Scientist: The target is a NUDIX domain-containing protein from Oceanospirillum, possibly just one domain: MSRERIAALPVRKRKNRADEICLVTSRQHGYWMIPMGKKERKLSKADVARLEAYEEAGVLGTLSRRKCFAVNTCSGKKGKKRSVIIYPMKVRNILKRWPEKRERKRCWIPVKKLKKYLADKTLAKAISKQLI

The starting binder is an antibody Fv: VH: QVQLVQSGAEVKKPGSSVKVSCKASGGSFSDSSISWVRQAPGQGLEYLGWIYIPSGMTKYNEKFKGRVTITADKSTSTAYMELSSLRSEDTAVYYCARDLGSDFLFIEIPYWGQGTMVTVSS VL: DVVMTQSPLSLPVTLGQPASISCRSSQSVLLVNGTSMLYWFQQRPGQSPRRLIYKASNRDSGVPDRFSGSGSGTDFTLKISRVEAEDVGVYYCMQGAFQPATFGQGTKLEIK

Predicted starting complex, target first:
């Protein structure tokens, strides 16, 4: 695979309602995505996922390393292939203001609406399948 | 009972390095984070950086860019802070402080070491 | 970096009288659940800092009930209802939500 990205999939429990996923807008184009970044030589993939969730979305929680999964998808206008390693996160804390708040919006959506919101439809399909 | 015991006072020349140790007892060291804070004579508290012991990830205050290195040794339950290229303004008491648990990036530091005086003089 | 601003920086107080220390953060340290990541420390002369208050308003174990914290988001207050001689020292607020953690300048409490 030519490019690898590490993502957090923040999930919060809602009393008497469906679980919700945290999405953020991309910096340049404002489309909805999950928190993600490049792998780092000095960091574990799990730590990258935690850091991206904190910086991009202002969320912290517990990762399930044994339930992480990969999605092969295409990104950008050139359609370049990439692999996204996704760490589901049980959200424990949410900041009202977070490091990238001035650059990104944040929303919480039920899993069934993922295909409507997420710009990467291949990613949305794979996530929906894993969470069902 | 959580305790943090630091190494003894040091006198250093400008341009040298110092490495301060912080031995932790009580609670699970492997689930901790350790912060380092300094205080120049008559001055306030200044945060240097931190290590997340479960993974070894560090973050540093950019003010000290490249001069601070924080490490930990799980087998001895000891954290270390090394400050290089010492200057006279680095004369301070250096504290280690500890958070229990695995809350990534949040700093609450209920437990503090006794402090280590580092004096930088010709 | 989140800037923490304390006032006053020097606080002379008569024994038995109340004292109040203000802390303001340049950015909200509030969690969605209503918790503020704001902490108060006391440093007596010649000693290490001791945490007094965690998450804005909760006293640590062993802290006398004459100490109280209040405030939310950006504006916080530490109060001492009746100052005692042992309260002499420097008081610091700290935010713990954003790396790096940052302290206020300190408030030196002295007995008149």
């Amino acid at each position: 695979m030519s490019r690898e990205r590490i993502a957090a999939l923040p999930v919060r429990k809602r009393k008497n309602r469906a679980d919700e996923i945290c999405l953020v807008t991309s910096r340049q184009h404002g489309y909805w995505m999950i928190p993600m970044g490049k792998k780092e030589r000095k960091l574990s993939k799990a730590d990258v996922a935690r850091l991206e969730a904190y910086e991009e979305a202002g969320v912290l929680g517990t990762l399930s390393r044994r339930k992480c999964f990969a999605v092969n998808t295409c990104s950008g206008k050139k359609g370049k292939k990439r692999s996204v390693i996704i760490y589901p996160m049980k959200v424990r804390n949410i900041l009202k203001r977070w490091p990238e708040k001035r650059e990104r919006k944040r929303c919480w959506i039920p899993v069934k609406k993922l295909k409507k919101y997420l710009a990467d439809k291949t990613l949305a399909k794979a996530i929906s399948k894993q969470l069902i | 009972q959580v305790q943090l015991v630091q190494s003894g006072a040091e006198v250093k020349k400008p341009g040298s390095s110092v490495k301060v140790s912080c031995k932790a007892s009580g609670g699970s060291f492997s689930d901790s984070s350790i912060s380092w804070v300094r205080q120049a004579p008559g001055q306030g508290l200044e945060y240097l950086g931190w290590i997340y012991i479960p993974s070894g990830m560090t973050k540093y205050n950019e003010k000290f860019k490249g001069r601070v290195t924080i490490t930990a040794d799980k087998s001895t339950s000891t954290a270390y802070m090394e400050l290089s290229s010492l200057r006279s303004e680095d004369t301070a008491v250096y504290y280690c402080a500890r958070d229990l648990g695995s809350d990534f990036l949040f700093i609450e530091i209920p437990y503090w070491g006794q402090g280590t005086m580092v004096t930088v003089s010709s | 970096d989140v800037v923490m601003t304390q006032s006053p920086l020097s606080l002379p107080v008569t024994l038995g009288q109340p004292a109040s220390i203000s802390c303001r953060s340049s950015q909200s340290v509030l969690l969605v659940n209503g918790t503020s990541m704001l902490y108060w420390f006391q440093q007596r002369p010649g000693q290490s800092p001791r945490r007094l208050i965690y998450k804005a308003s909760n006293r640590d174990s062993g802290v006398p009930d004459r100490f109280s914290g209040s405030g939310s988001g950006t504006d916080f207050t530490l109060k001492i209802s009746r100052v005692e001689a042992e309260d002499v020292g420097v008081y610091y607020c700290m935010q713990g939500a954003f790396q790096p953690a940052t302290f206020g300048q300190g408030t030196k409490l002295e007995i008149k």

Where do they meet?

Colleague: The site spans target helix residues including Asp47, Arg50, Leu51 and Tyr54, strand residues Leu60 and Arg92 to Ile94, and the Leu95 to Pro99 loop. I label binder residues heavy or light; the rest are the target's. Numbering runs sequentially along each chain. All structures and binding changes here are computed predictions, not observations.

Scientist: What does heavy p.Leu105Phe do to complex formation?

Colleague: It is predicted to be strongly disfavoured. Heavy Leu105 rests against target Tyr54, whereas the variant has no reliable placement. The rigid ring may not fit where leucine does.

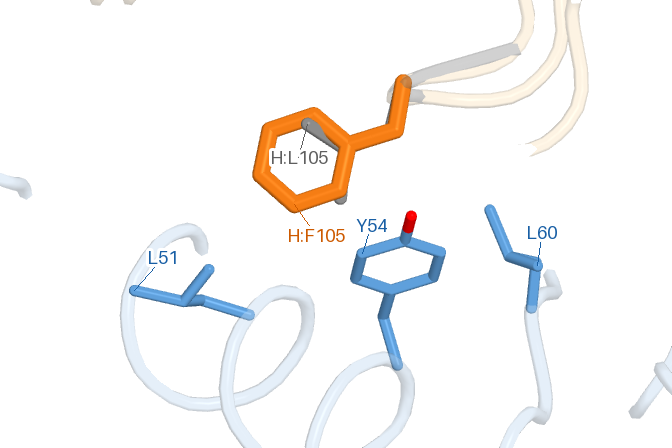
Heavy p.Leu105Phe, with the old side chain gray, the new one orange, and target Leu51, Tyr54 and Leu60 blue. Each close-up shows one of several predicted models, with close polar atoms joined by dashes; the text follows the consensus of the predictions, so the two can differ.

Scientist: Do heavy p.Ser55Asn and light p.Val32Glu make a better binder?

Colleague: No, a much worse one is predicted. Heavy Ser55 hydrogen-bonds to Asp47, while light Val32 touches Ile94 and pairs with its backbone. Without a dependable variant structure, I can't blame either swap.

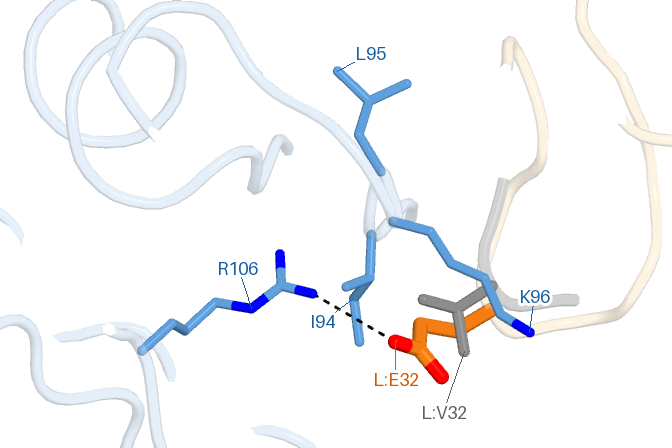
Light p.Val32Glu beside target Ile94, Leu95, Lys96 and Arg106.

Scientist: Should heavy p.Tyr52Met, heavy p.Phe104His and light p.Leu31Ile go forward?

Colleague: No; they seem to undermine predicted binding severely. Heavy Tyr52 grazes Asp47 and Arg50, heavy Phe104 meets Arg50 and Leu51, and light Leu31 lies against Asn93 and Leu95. Altered shapes could disturb this packing, but the new contacts are uncertain.

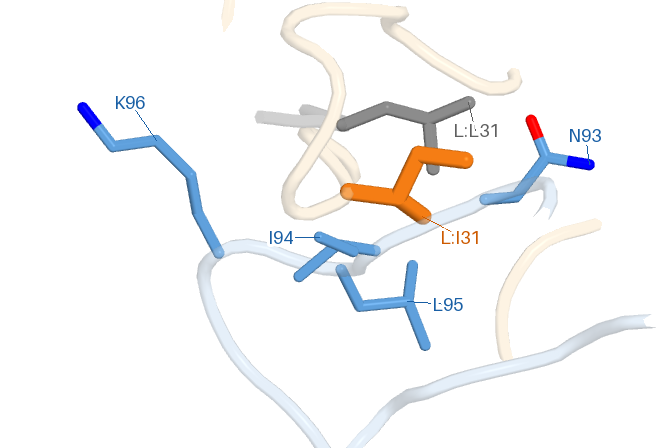
Light p.Leu31Ile, overlaid on the earlier pose near target Asn93 and Leu95.

Scientist: Your estimate for heavy p.Phe104Leu, heavy p.Leu105Arg and light p.Leu30Phe?

Colleague: They likely impair binding greatly, by the model's estimate. The heavy pair originally covers Arg50, Leu51 and Tyr54, and light Leu30 bonds to Lys96, backbone to backbone. No clear arrangement emerges. Burying arginine's charge could be costly, though this round doesn't isolate it.

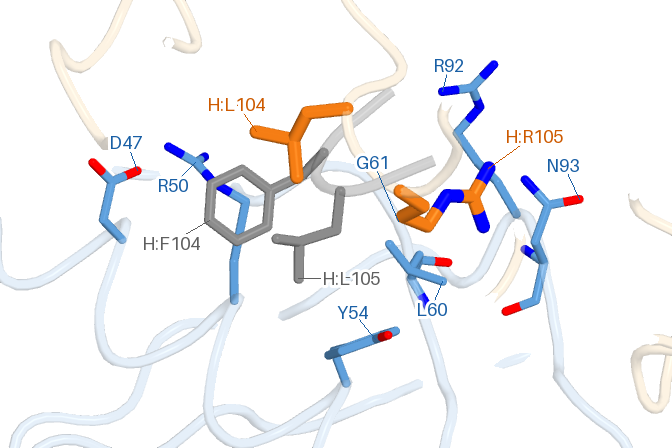
Heavy p.Leu105Arg and p.Phe104Leu, overlaid on the earlier pose near target Arg50, Tyr54 and Leu60.

Scientist: Predict how heavy p.Met57Trp affects the complex.

Colleague: Formation is predicted to be heavily disfavoured. Heavy Met57, in CDR-H2, nestles against Leu43 and Leu51. The variant can't be placed confidently; perhaps flexible methionine fits a space too tight for tryptophan.

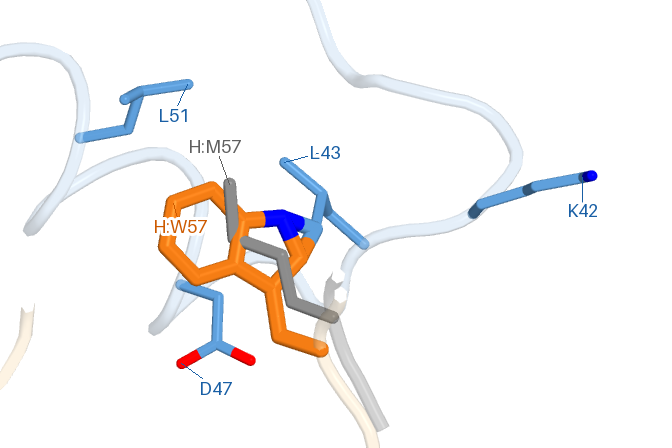
Heavy p.Met57Trp beside target Leu43, Asp47 and Leu51.

Scientist: Is the binder better with heavy p.Leu105Ile and light p.Leu30Trp?

Colleague: No, it is predicted to be far worse. The leucines contact Tyr54 and Lys96 respectively, and their replacements' positions are unresolved. Either isoleucine's branching near the backbone or tryptophan's bulk might interfere.

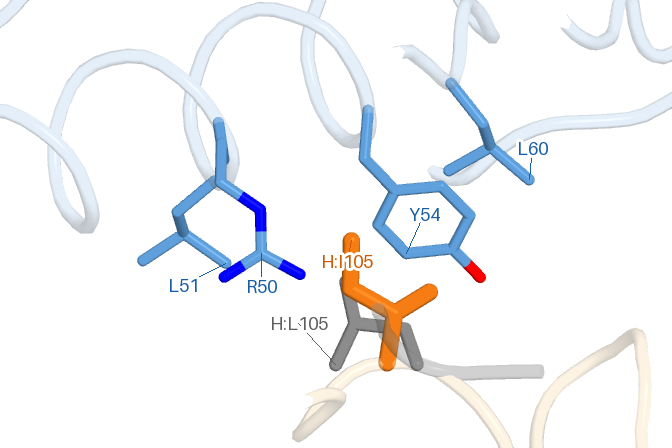
Heavy p.Leu105Ile among target Arg50, Leu51, Tyr54 and Leu60.

Scientist: Do light p.Gln27Glu and p.Leu30His belong in the next round?

Colleague: No; modelled binding suffers badly. In CDR-L1, light Gln27 brushes Arg97 and Trp98, and light Leu30 sits against Lys96. An acid near arginine sounds attractive, but no trustworthy structure explains the result. The start remains the current lead.

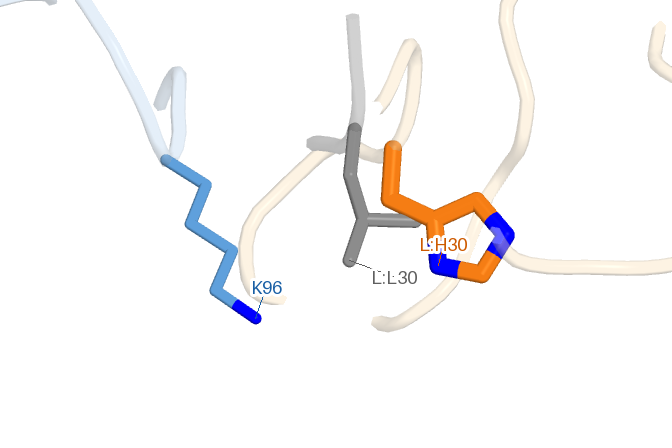
Light p.Leu30His beside target Lys96.

Scientist: Does heavy p.Phe104Pro improve, impair or maintain binding?

Colleague: It is expected to improve it greatly, and becomes the current lead. Proline keeps the Arg50 contact and gives up Leu51, which heavy Leu105 picks up. Heavy Ser102 gains a hydrogen bond to Arg92, and heavy Asp103 reaches Leu60. Proline restricts the backbone, so it may shape CDR-H3 to present its neighbours better.

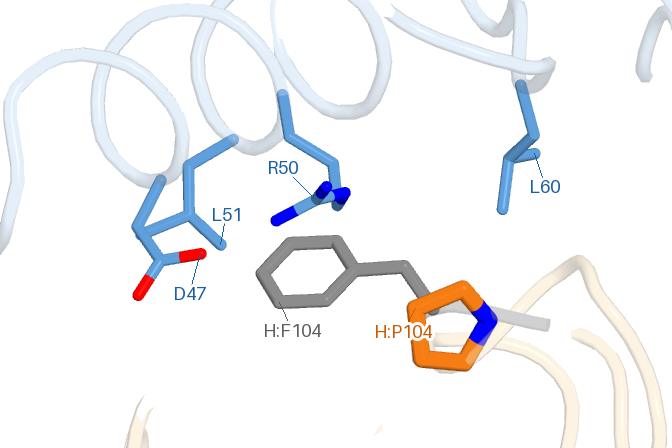
Heavy p.Phe104Pro near target Asp47, Arg50, Leu51 and Leu60.

Scientist: How does complex formation fare with light p.Ser28Asp and p.Phe98Leu?

Colleague: It is predicted to be favoured, so both carry forward. Light Asp28 touches Arg97 as serine did. Light Leu98, in CDR-L3, retains Trp98 and Pro99 but releases Arg97, and light Gln99 gains packing against Tyr54. Meanwhile heavy Met57 loses Leu51, heavy Leu105 loses Leu60, and heavy Ser102 trades its Arg92 hydrogen bond for packing. These mixed changes don't clearly explain the gain.

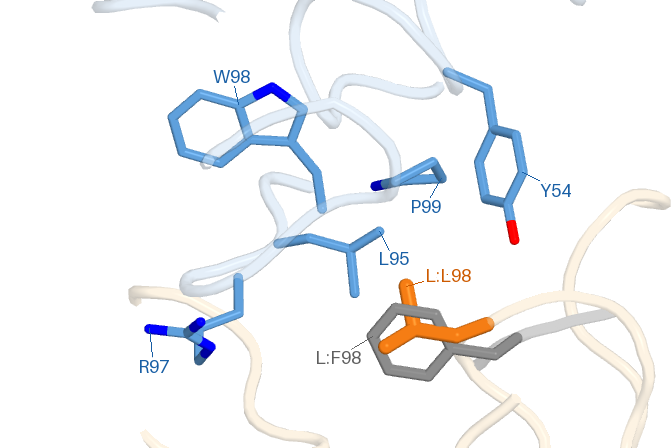
Light p.Phe98Leu near target Arg97, Trp98 and Pro99.

Scientist: Does light p.Leu30Asp make it a better binder?

Colleague: No, predicted binding is about the same, and the current lead stays. Packing against Lys96 goes, but the backbone bond survives. Light Asp28 gains a salt bridge to Lys96 and light Leu31 reaches Ile94, perhaps compensating.

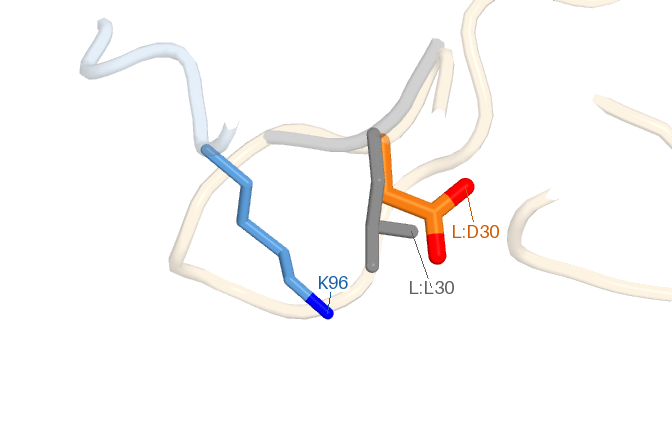
Light p.Leu30Asp beside target Lys96.

Scientist: Should we adopt heavy p.Asp103Pro with light p.Leu30Asn and p.Val32Ala?

Colleague: No; computed binding falls sharply. Heavy Asp103 makes a salt bridge with Arg92 and a hydrogen bond to Asn93, neither possible for proline's side chain. The light positions contact Lys96 and Ile94, and alanine offers less surface than valine. With the variant's geometry uncertain, any of the three could contribute.

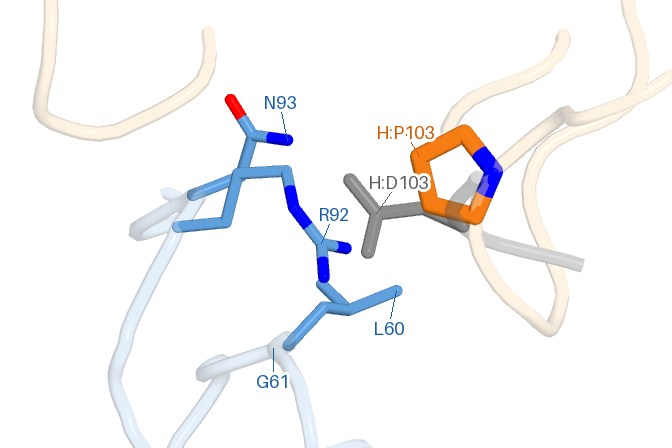
Heavy p.Asp103Pro, overlaid on the earlier pose near target Leu60, Arg92 and Asn93.

Scientist: Estimate the effect of light p.Leu31Tyr.

Colleague: It likely impairs predicted binding severely. Light Leu31 fits against Asn93 and Leu95, while the variant finds no convincing fit. I infer there is too little room for an aromatic ring.

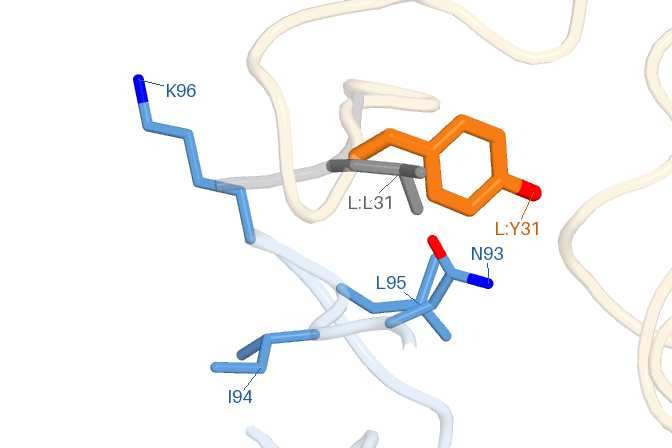
Light p.Leu31Tyr, overlaid on the earlier pose along target Asn93 to Lys96.

Scientist: What is the prediction for heavy p.Phe106Leu with light p.Asp28Ser and p.Leu30Asp?

Colleague: Complex formation is predicted to be favoured, and all three enter the current lead. Heavy Leu106 keeps Leu60 but lets go of Asn93 and Leu95. The restored light Ser28 only skims Lys96 and Arg97, while light Asp30 keeps both packing and backbone bonding with Lys96. Heavy Leu105 adds Arg50 and Leu60, and light Leu31 adds Ile94. Neighbours may be settling closer, but no single swap earns the credit.

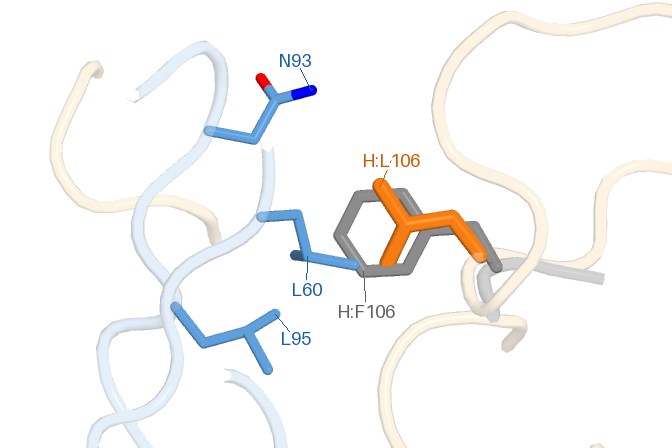
Heavy p.Phe106Leu near target Leu60, Asn93 and Leu95.

Scientist: Do heavy p.Tyr52Lys, heavy p.Pro104Ile and light p.Leu31Pro give a better binder?

Colleague: No, a far worse one is expected. Both heavy residues have only glancing contact with the helix, while light Leu31 lies along Asn93 to Leu95. The new interface is undetermined; removing one proline and introducing another might distort both loops.

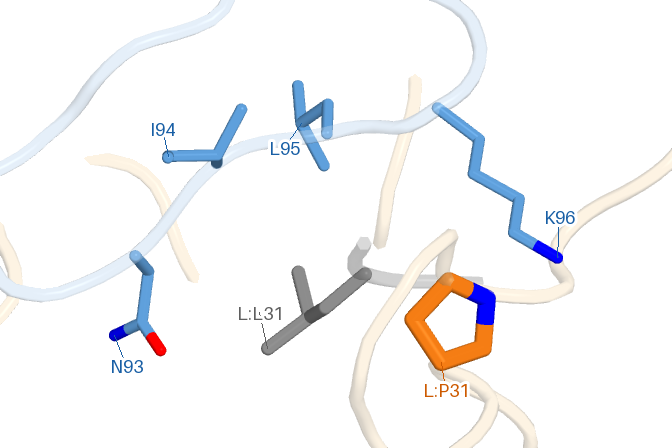
Light p.Leu31Pro, overlaid on the earlier pose along target Asn93 to Lys96.

Scientist: Should heavy p.Asp103Glu and light p.Val32Glu go into affinity maturation?

Colleague: Optional; predicted binding seems unaffected, so the current lead stands. Heavy Glu103 keeps the Arg92 salt bridge but loses the Asn93 hydrogen bond, and heavy Ser102 leaves Arg92. Light Glu32 preserves valine's contacts and adds a salt bridge to Arg106, so gains and losses may cancel. This tolerance points to heavy p.Ser55Asn as the second round's problem, although the background differs.

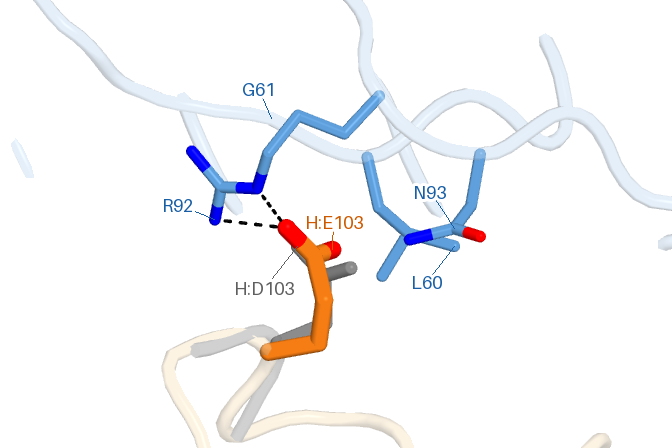
Heavy p.Asp103Glu near target Leu60, Arg92 and Asn93.

Scientist: Which design ranks best overall?

Colleague: The one carrying heavy p.Phe104Pro and p.Phe106Leu with light p.Leu30Asp and p.Phe98Leu. It has a confidently modelled interface and is predicted to bind far better than the start.

Its sequence is: VH: QVQLVQSGAEVKKPGSSVKVSCKASGGSFSDSSISWVRQAPGQGLEYLGWIYIPSGMTKYNEKFKGRVTITADKSTSTAYMELSSLRSEDTAVYYCARDLGSDPLLIEIPYWGQGTMVTVSS VL: DVVMTQSPLSLPVTLGQPASISCRSSQSVDLVNGTSMLYWFQQRPGQSPRRLIYKASNRDSGVPDRFSGSGSGTDFTLKISRVEAEDVGVYYCMQGALQPATFGQGTKLEIK

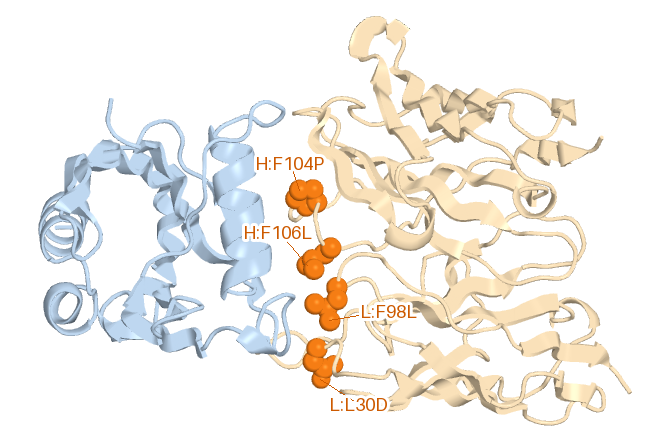
The final complex, with the target pale blue, the binder pale orange, and side chains differing from the start as orange spheres.

Scientist: So what does this target want from a binder?

Colleague: In CDR-H3, the predictions favour an acid at heavy 103 facing Arg92, proline at heavy 104, and leucine at heavy 105 against Arg50, Leu51, Tyr54 and Leu60. On the helix side, they favour keeping small, polar heavy Ser55 by Asp47 and flexible heavy Met57 by Leu43 and Leu51, with heavy Lys59 pairing with Glu55.

Light 30 and 32 bond through their backbones to Lys96 and Ile94, and both can accept acids, while leucine is preferred between them. Light Ala97 and Gln99 add backbone hydrogen bonds to Tyr54. Leucine suffices at heavy 106 and light 98, though neither is assessed alone.

The clearest things to avoid are phenylalanine at heavy 105, tryptophan at heavy 57 and tyrosine at light 31. At each, the predictions favour a flexible hydrophobic side chain over the aromatic ring.